Researcher: The starting design is a 64-residue minibinder: GLSKSQLALVKEVAVQQPRELRAFARSQRIPGAPEAETPEEVLEYFTDEDIENYYLAAKAGKIQ

Its target is an NTF2 domain-containing protein from Kitasatospora: MDFNSIANSFVGHYYTTFDGGIATRNNLASLYRPESMLTWEGKQVQGQAGIIETISRPELAVVKHSVTSSDAQPAPGGGVLVLVTGNLAVDNAFDKPMLFTETFNLQPIPDQPGGFFVYNQVFRLVFA

In silico complex, binder last:
Amino acid sequence: MDFNSIANSFVGHYYTTFDGGIATRNNLASLYRPESMLTWEGKQVQGQAGIIETISRPELAVVKHSVTSSDAQPAPGGGVLVLVTGNLAVDNAFDKPMLFTETFNLQPIPDQPGGFFVYNQVFRLVFA
Amino acid sequence: GLSKSQLALVKEVAVQQPRELRAFARSQRIPGAPEAETPEEVLEYFTDEDIENYYLAAKAGKIQ
């Protein structure tokens, strides 16, 4: 199994779905499990409901992620570690994007060959 | 300037950078602000305009 192909496919799906608006973004819920943890700007949230609430906050209603670079490595347990850097345009402010970095630890879904879920996720906006 | 949503996100980041923000406060001579260490103190001592100016200065490489 090619960890680069897994990471690239995941990143494309994640941000396309995220950026499709709140209703579409809710489709990301299937990527999260009770053990999934998101750290958003230093605040830890565990579990599907809390994670979806965090990424669906009003300040993120209209966003566009533009990936500058993406890196992947194999992780224990058949997982994939992903690091993304890029630009986040908020409220269609494409002339004033905010830099971001985000990591994902993708783990295989038991009894679902080829399926992955987000075990860990960390998001940081970067000023400079 | 920044939209409401952009400013809210910027404020969330800024409150976690007390050292940098205090340095900015000294350069702008904002009264009381150099003592701000907690997120609550940052929001008490800095106006929305101050935080926006901090962000723009940081983005331009003018902080520290």

How does the binder sit?

Modeller: Every structure and outcome here is computed, with no experimental confirmation. The binder's first helix lays Leu9, Val10 and Val13 across a hydrophobic target surface formed by Leu60, Val90, Met98, Leu125 and Phe127. At one end, binder Ser3 and Ser5 hydrogen-bond to target Asp91; further along, binder Glu12 forms a salt bridge with target Arg57. The fourth helix gathers Tyr54, Tyr55 and Ala58 around target Phe127.

Researcher: The first trial changes binder glutamine 6 to isoleucine, tyrosine 55 to alanine and lysine 59 to leucine. Gln6 touches target Val90 and hydrogen-bonds to the Lys96 backbone, Tyr55 meets target Phe127, and Lys59 hydrogen-bonds to the target's Pro97 backbone. Predict the consequence for engagement.

Modeller: Probably far weaker engagement. No reliable pose emerges, and the loss cannot be assigned to one replacement.

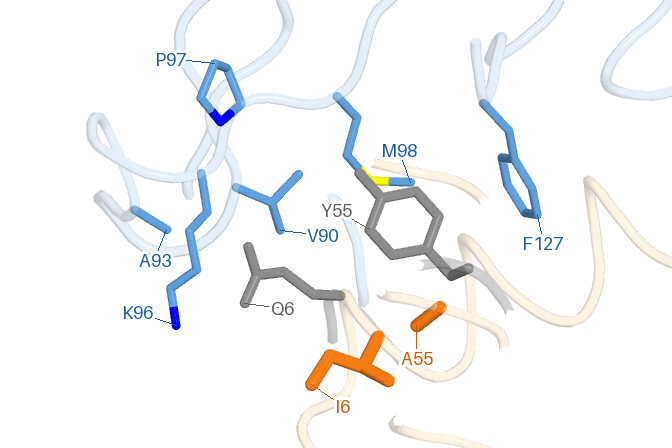
Glutamine 6 to isoleucine and tyrosine 55 to alanine, overlaid on the parent pose, with old side chains gray, new ones orange, and target residues including Val90, Lys96 and Phe127 blue. Here and below, any dashes link polar atoms that lie close in one sampled model; the text follows the consensus of the predictions, so the two can differ.

Researcher: Where does glutamine 6 to leucine, beside target Val90 and Lys96, land relative to the parent sequence?

Modeller: On par in the predictions, so it is not kept. Leu6 touches target Val90, Lys96 and Met98 but loses the hydrogen bond. New bonds elsewhere, including those from binder Tyr55 to the target backbone, may compensate.

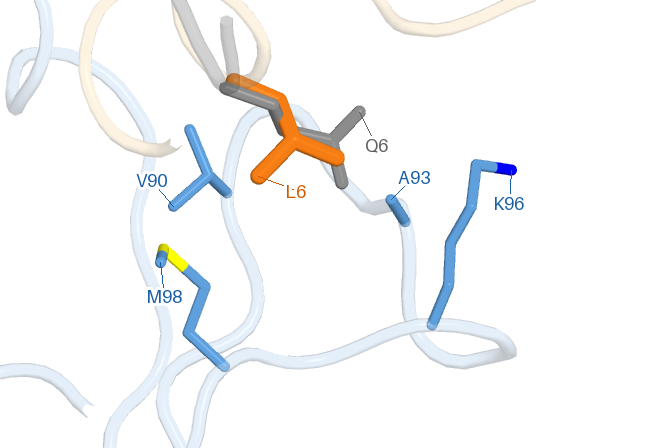
Glutamine 6 to leucine, beside target Val90, Lys96 and Met98.

Researcher: Indicate whether lysine 59 to leucine alone, replacing the partner of the target's Pro97 backbone, raises, lowers or preserves binding.

Modeller: It preserves predicted binding, and the parent sequence stays. Leu59 only grazes target Ala128, while binder Leu9 gains target Trp40 and Leu125. The lysine's bond appears dispensable, so the first trial's loss probably comes from the other replacements or the combination.

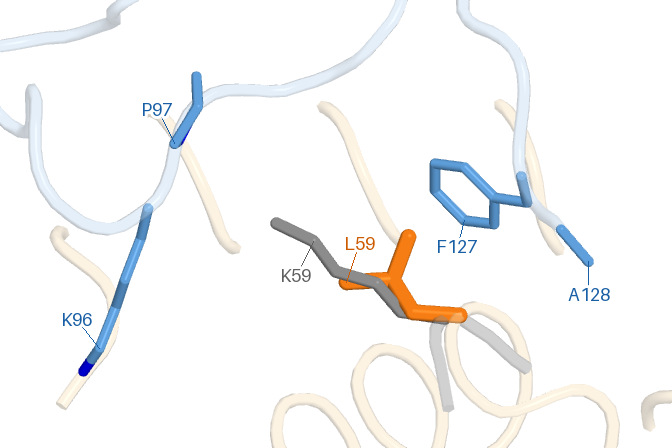
Lysine 59 to leucine, near target Pro97, Phe127 and Ala128.

Researcher: Binder Ser5 touches target Glu59 and hydrogen-bonds to Asp91. Would serine 5 to valine be expected to raise or lower binding?

Modeller: Lower it, most likely. Val5 rests against target Glu59, Val90 and Asp91 without that hydrogen bond, and binder Ser3 also loses hold of Asp91. The carboxylate seems to prefer a hydroxyl to a branched hydrocarbon.

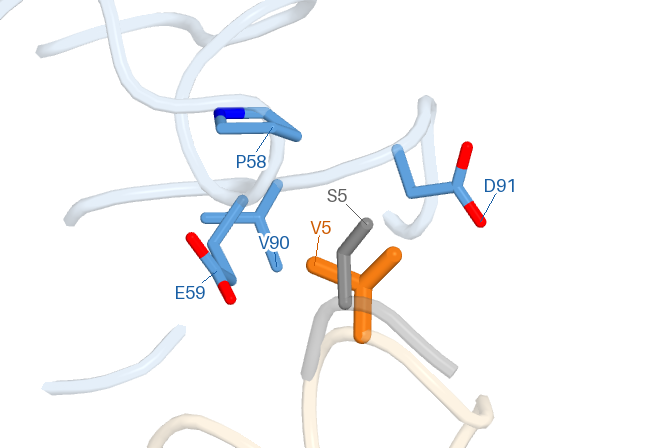
Serine 5 to valine, beside target Glu59, Val90 and Asp91.

Researcher: What is your verdict on glutamine 6 to asparagine, valine 10 to tyrosine and tyrosine 55 to tryptophan? The glutamine meets target Val90 and Lys96, the other two Phe127.

Modeller: A large predicted hindrance, leaving no trustworthy pose. Two enlarged side chains might crowd target Phe127, but no replacement is isolated here.

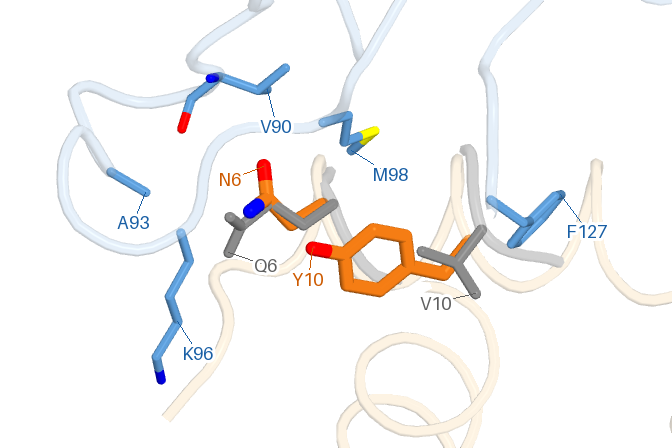
Glutamine 6 to asparagine and valine 10 to tyrosine, near target Val90, Lys96 and Phe127.

Researcher: Does valine 10 to alanine alone, at that same contact with target Phe127, help or hurt?

Modeller: It is predicted to hurt. Ala10 scarcely reaches target Met98 and Phe127. Binder Tyr55 picks up contacts with target Pro97 and Met98, but apparently these do not make up for the lost hydrophobic bulk.

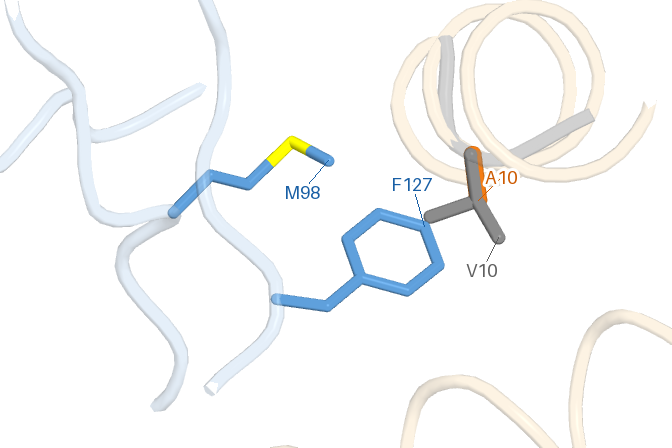
Valine 10 to alanine, with target Met98 and Phe127.

Researcher: Predict the consequence of leucine 9 to alanine, valine 10 to glutamine and tyrosine 55 to tryptophan. The leucine contacts target Glu59, Leu60, Val90 and Met98, and the others contact Phe127.

Modeller: Probably much weaker engagement, with no dependable placement of the binder. Shrinking a central leucine and making its neighbor polar could undermine the hydrophobic face, though the tryptophan may contribute too.

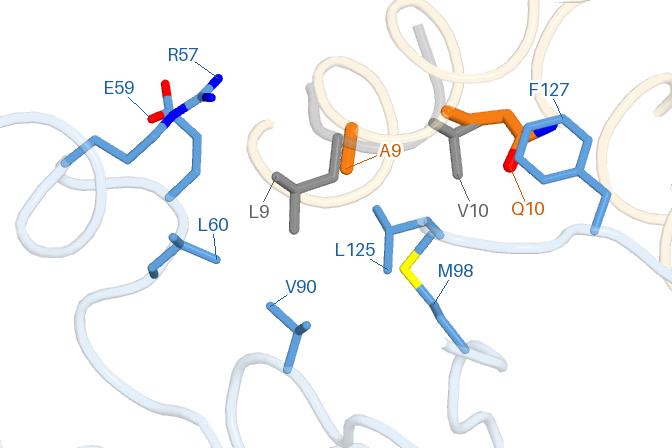
Leucine 9 to alanine and valine 10 to glutamine, overlaid on the parent pose near target Leu60, Val90, Met98 and Phe127.

Researcher: Binder Val13 touches target Glu41, Leu125 and Phe127. Where does valine 13 to methionine land relative to the parent sequence?

Modeller: Above it in the predictions, and it is carried forward. Met13 lies along target Leu125, Val126 and Phe127. Binder Leu9 gains target Leu125, although binder Val10 loses Phe127. The longer, flexible side chain plausibly follows this nonpolar stretch more closely.

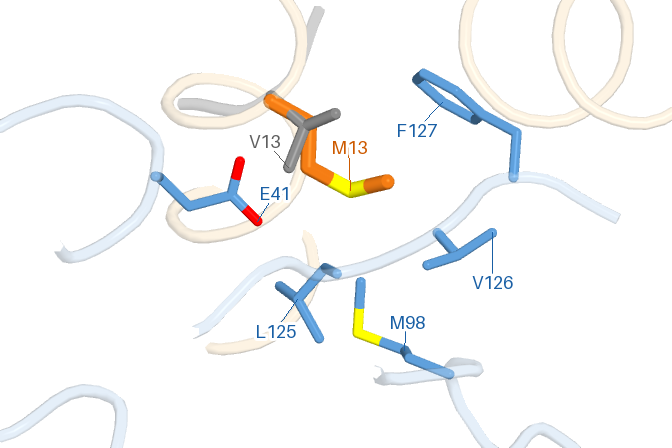
Valine 13 to methionine, beside target Leu125, Val126 and Phe127.

Researcher: Binder Gln17, in the loop after the first helix, just brushes target Phe127. Indicate whether glutamine 17 to histidine raises, lowers or preserves binding.

Modeller: It raises predicted binding and joins the parent sequence. His17 settles against target Phe127, and binder Gln6 gains target Met98. An imidazole ring probably offers the phenyl ring a better surface than an amide does.

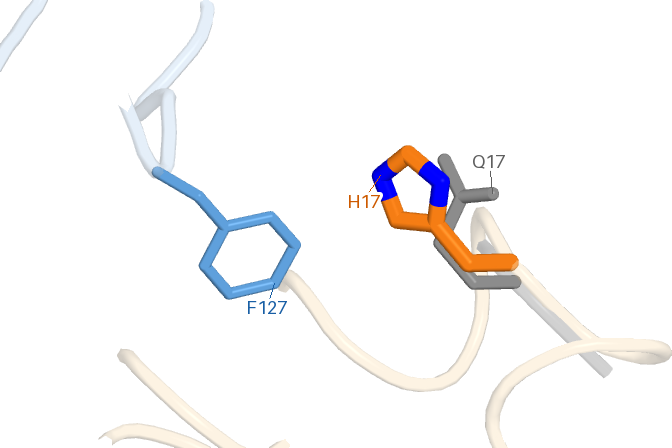
Glutamine 17 to histidine, with target Phe127.

Researcher: Would serine 5 to leucine, glutamine 6 to tryptophan and alanine 58 to leucine be expected to raise or lower binding? On the target, the serine meets Glu59 and Asp91, the glutamine Val90, Lys96 and Met98, and the alanine Phe127.

Modeller: Lower it sharply, most likely. No convincing pose remains. All three add bulk and two replace hydrogen-bonding residues, so crowding and lost polar contacts are both plausible.

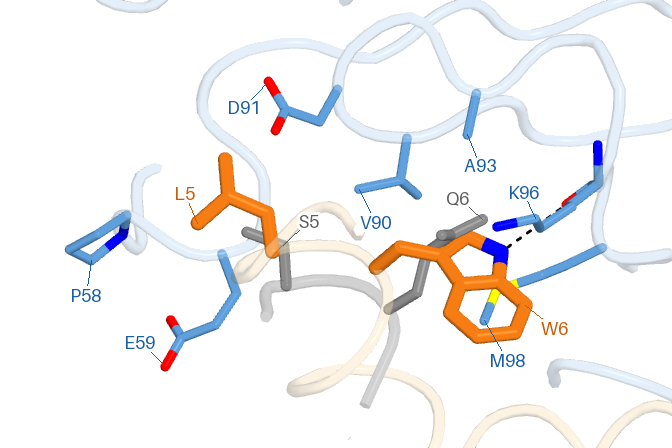
Glutamine 6 to tryptophan and serine 5 to leucine, near target Glu59, Val90, Asp91 and Lys96.

Researcher: The binder's own Glu41, in its third helix, has no lasting target contact. Is glutamate 41 to alanine a help, a hindrance or neither?

Modeller: Neither, by prediction, and it is not kept. The alanine makes no stable contact either, which presumably explains the indifference.

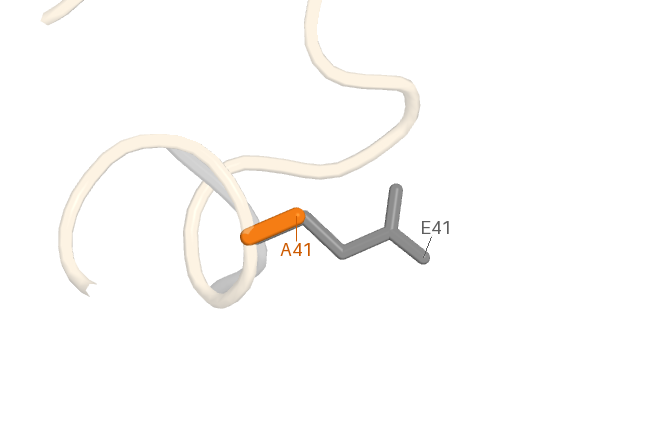
Binder glutamate 41 to alanine, with no target residue close enough to draw.

Researcher: Do serine 3 to threonine, glutamine 16 to asparagine and leucine 56 to glutamate together help or hurt? The serine hydrogen-bonds to target Asp91. The glutamine bonds to the target's Glu41 backbone and touches Glu41 and Arg124. The leucine has no consistent target contact.

Modeller: They are predicted to help, and all three are carried forward. Thr3 keeps the bond to target Asp91. Asn16 leaves target Arg124 but hydrogen-bonds to both backbone and side chain of target Glu41, while Glu56 stays off the interface. The shorter amide may fit better, but no replacement can be credited individually.

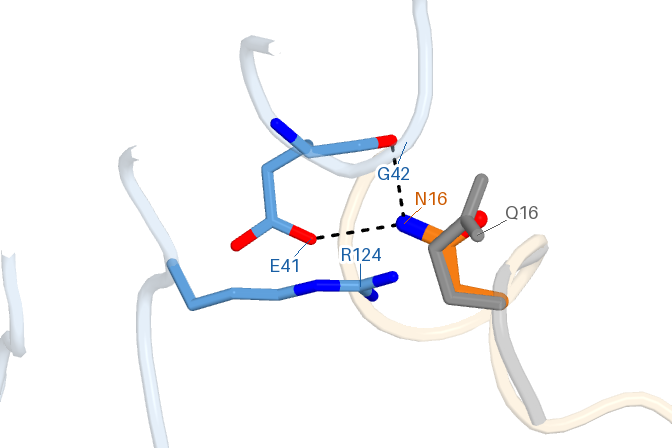
Glutamine 16 to asparagine, beside target Glu41, Gly42 and Arg124.

Researcher: Predict the consequence of threonine 3 to tyrosine, replacing that partner of target Asp91.

Modeller: Probably far weaker engagement. Tyr3 leans on target Ala93 and abandons Asp91. Serine and threonine both hold a hydroxyl near the backbone, whereas tyrosine's presumably sits too far out to make the same bond.

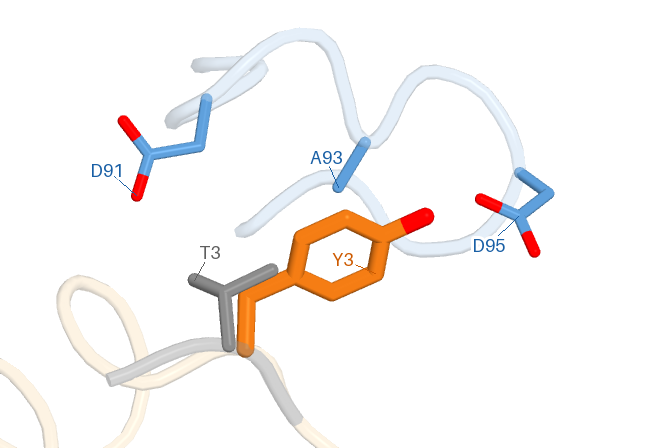
Threonine 3 to tyrosine, near target Asp91, Ala93 and Asp95.

Researcher: Where does the variant with methionine 13 to aspartate, histidine 17 to arginine and tyrosine 55 to lysine land? All three old residues touch target Phe127, and the methionine also meets Leu125 and Val126.

Modeller: Far below the parent sequence in the predictions, without a credible pose. Charged groups are costly to bury against a hydrophobic surface, which may explain the combined effect.

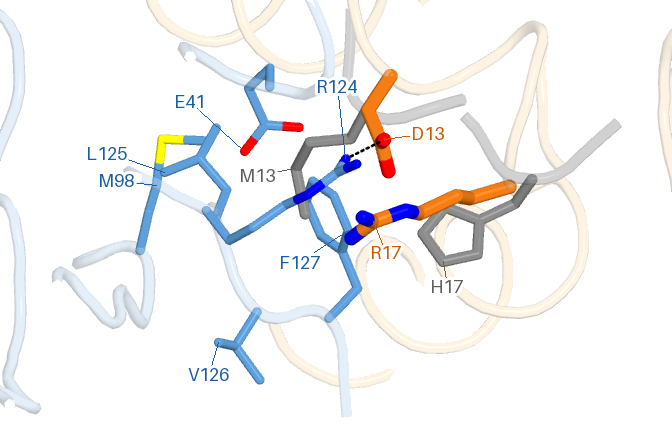
Methionine 13 to aspartate and histidine 17 to arginine, near target Leu125, Val126 and Phe127.

Researcher: Indicate what glutamate 12 to methionine, methionine 13 to alanine and tyrosine 55 to arginine do to binding. The glutamate touches target Glu41 and pairs with Arg57, the old methionine spans target Leu125 to Phe127, and the tyrosine meets Phe127.

Modeller: They greatly lower predicted binding. Met12 touches target Trp40, Arg57 and Glu59 without a salt bridge. Ala13 keeps target Leu125 and Phe127 but loses Val126. Arg55 bonds to the target's Pro97 backbone, and both it and binder His17 leave Phe127. Lost charge pairing and thinner hydrophobic cover may both matter.

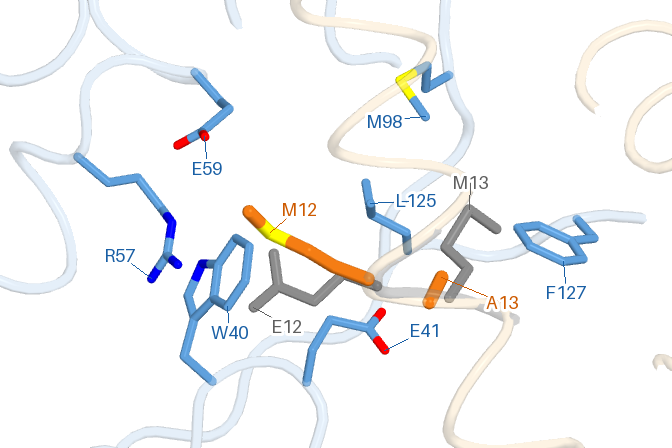
Methionine 13 to alanine and glutamate 12 to methionine, near target Trp40, Arg57, Leu125 and Phe127.

Researcher: Binder Ala58 rests against target Phe127. Would alanine 58 to arginine be expected to raise or lower binding?

Modeller: Lower it, most likely. Arg58 still touches target Phe127, but binder Leu9, Met13 and Tyr54 lose target Leu125, Val126 and Phe127, respectively. The long, charged side chain seems to disturb the surrounding fit.

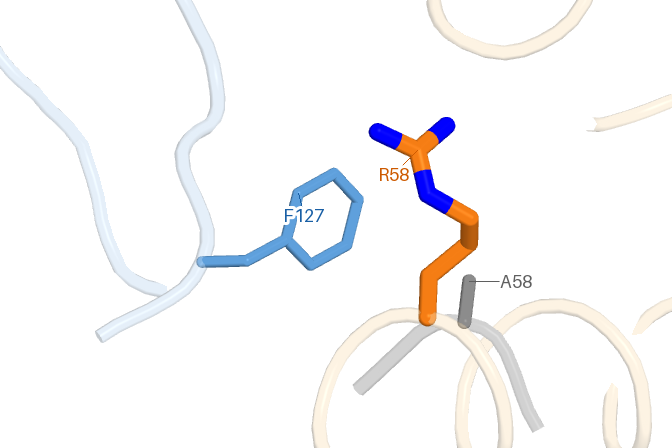
Alanine 58 to arginine, with target Phe127.

Researcher: Which design is best overall?

Modeller: The one carrying Thr3, Met13, Asn16, His17 and Glu56, which is predicted to be far better than the start and has a confidently modelled interface: GLTKSQLALVKEMAVNHPRELRAFARSQRIPGAPEAETPEEVLEYFTDEDIENYYEAAKAGKIQ

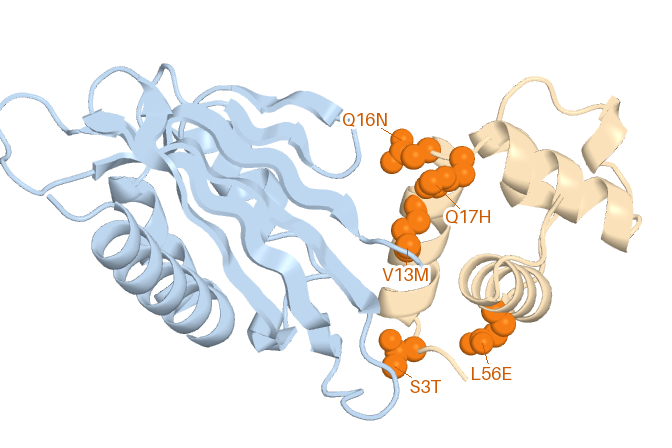
The whole final complex, with the target pale blue, the binder pale orange and side chains that differ from the start as orange spheres.

Researcher: What does this target want from a binder?

Modeller: The predictions favor a hydrophobic center with polar anchors at its edges. Binder Leu9 covers target Leu60, Val90, Met98 and Leu125, while a long, nonpolar Met13 follows target Leu125 to Phe127. Around Phe127, they favor the binder's His17, Tyr54 and Tyr55 rings and a small Ala58.

At the edges, they favor short hydroxyl side chains at binder positions 3 and 5 for target Asp91. The best design also keeps Glu12 opposite target Arg57 and an amide at position 16 for target Glu41, though neither position is varied alone. Binder positions 6 and 59 each tolerate leucine without gain.

The predictions argue against losing the bonds to target Asp91, shrinking binder Val10 in the starting design, or putting arginine at position 58. Combinations that surround target Phe127 with charges also fare poorly.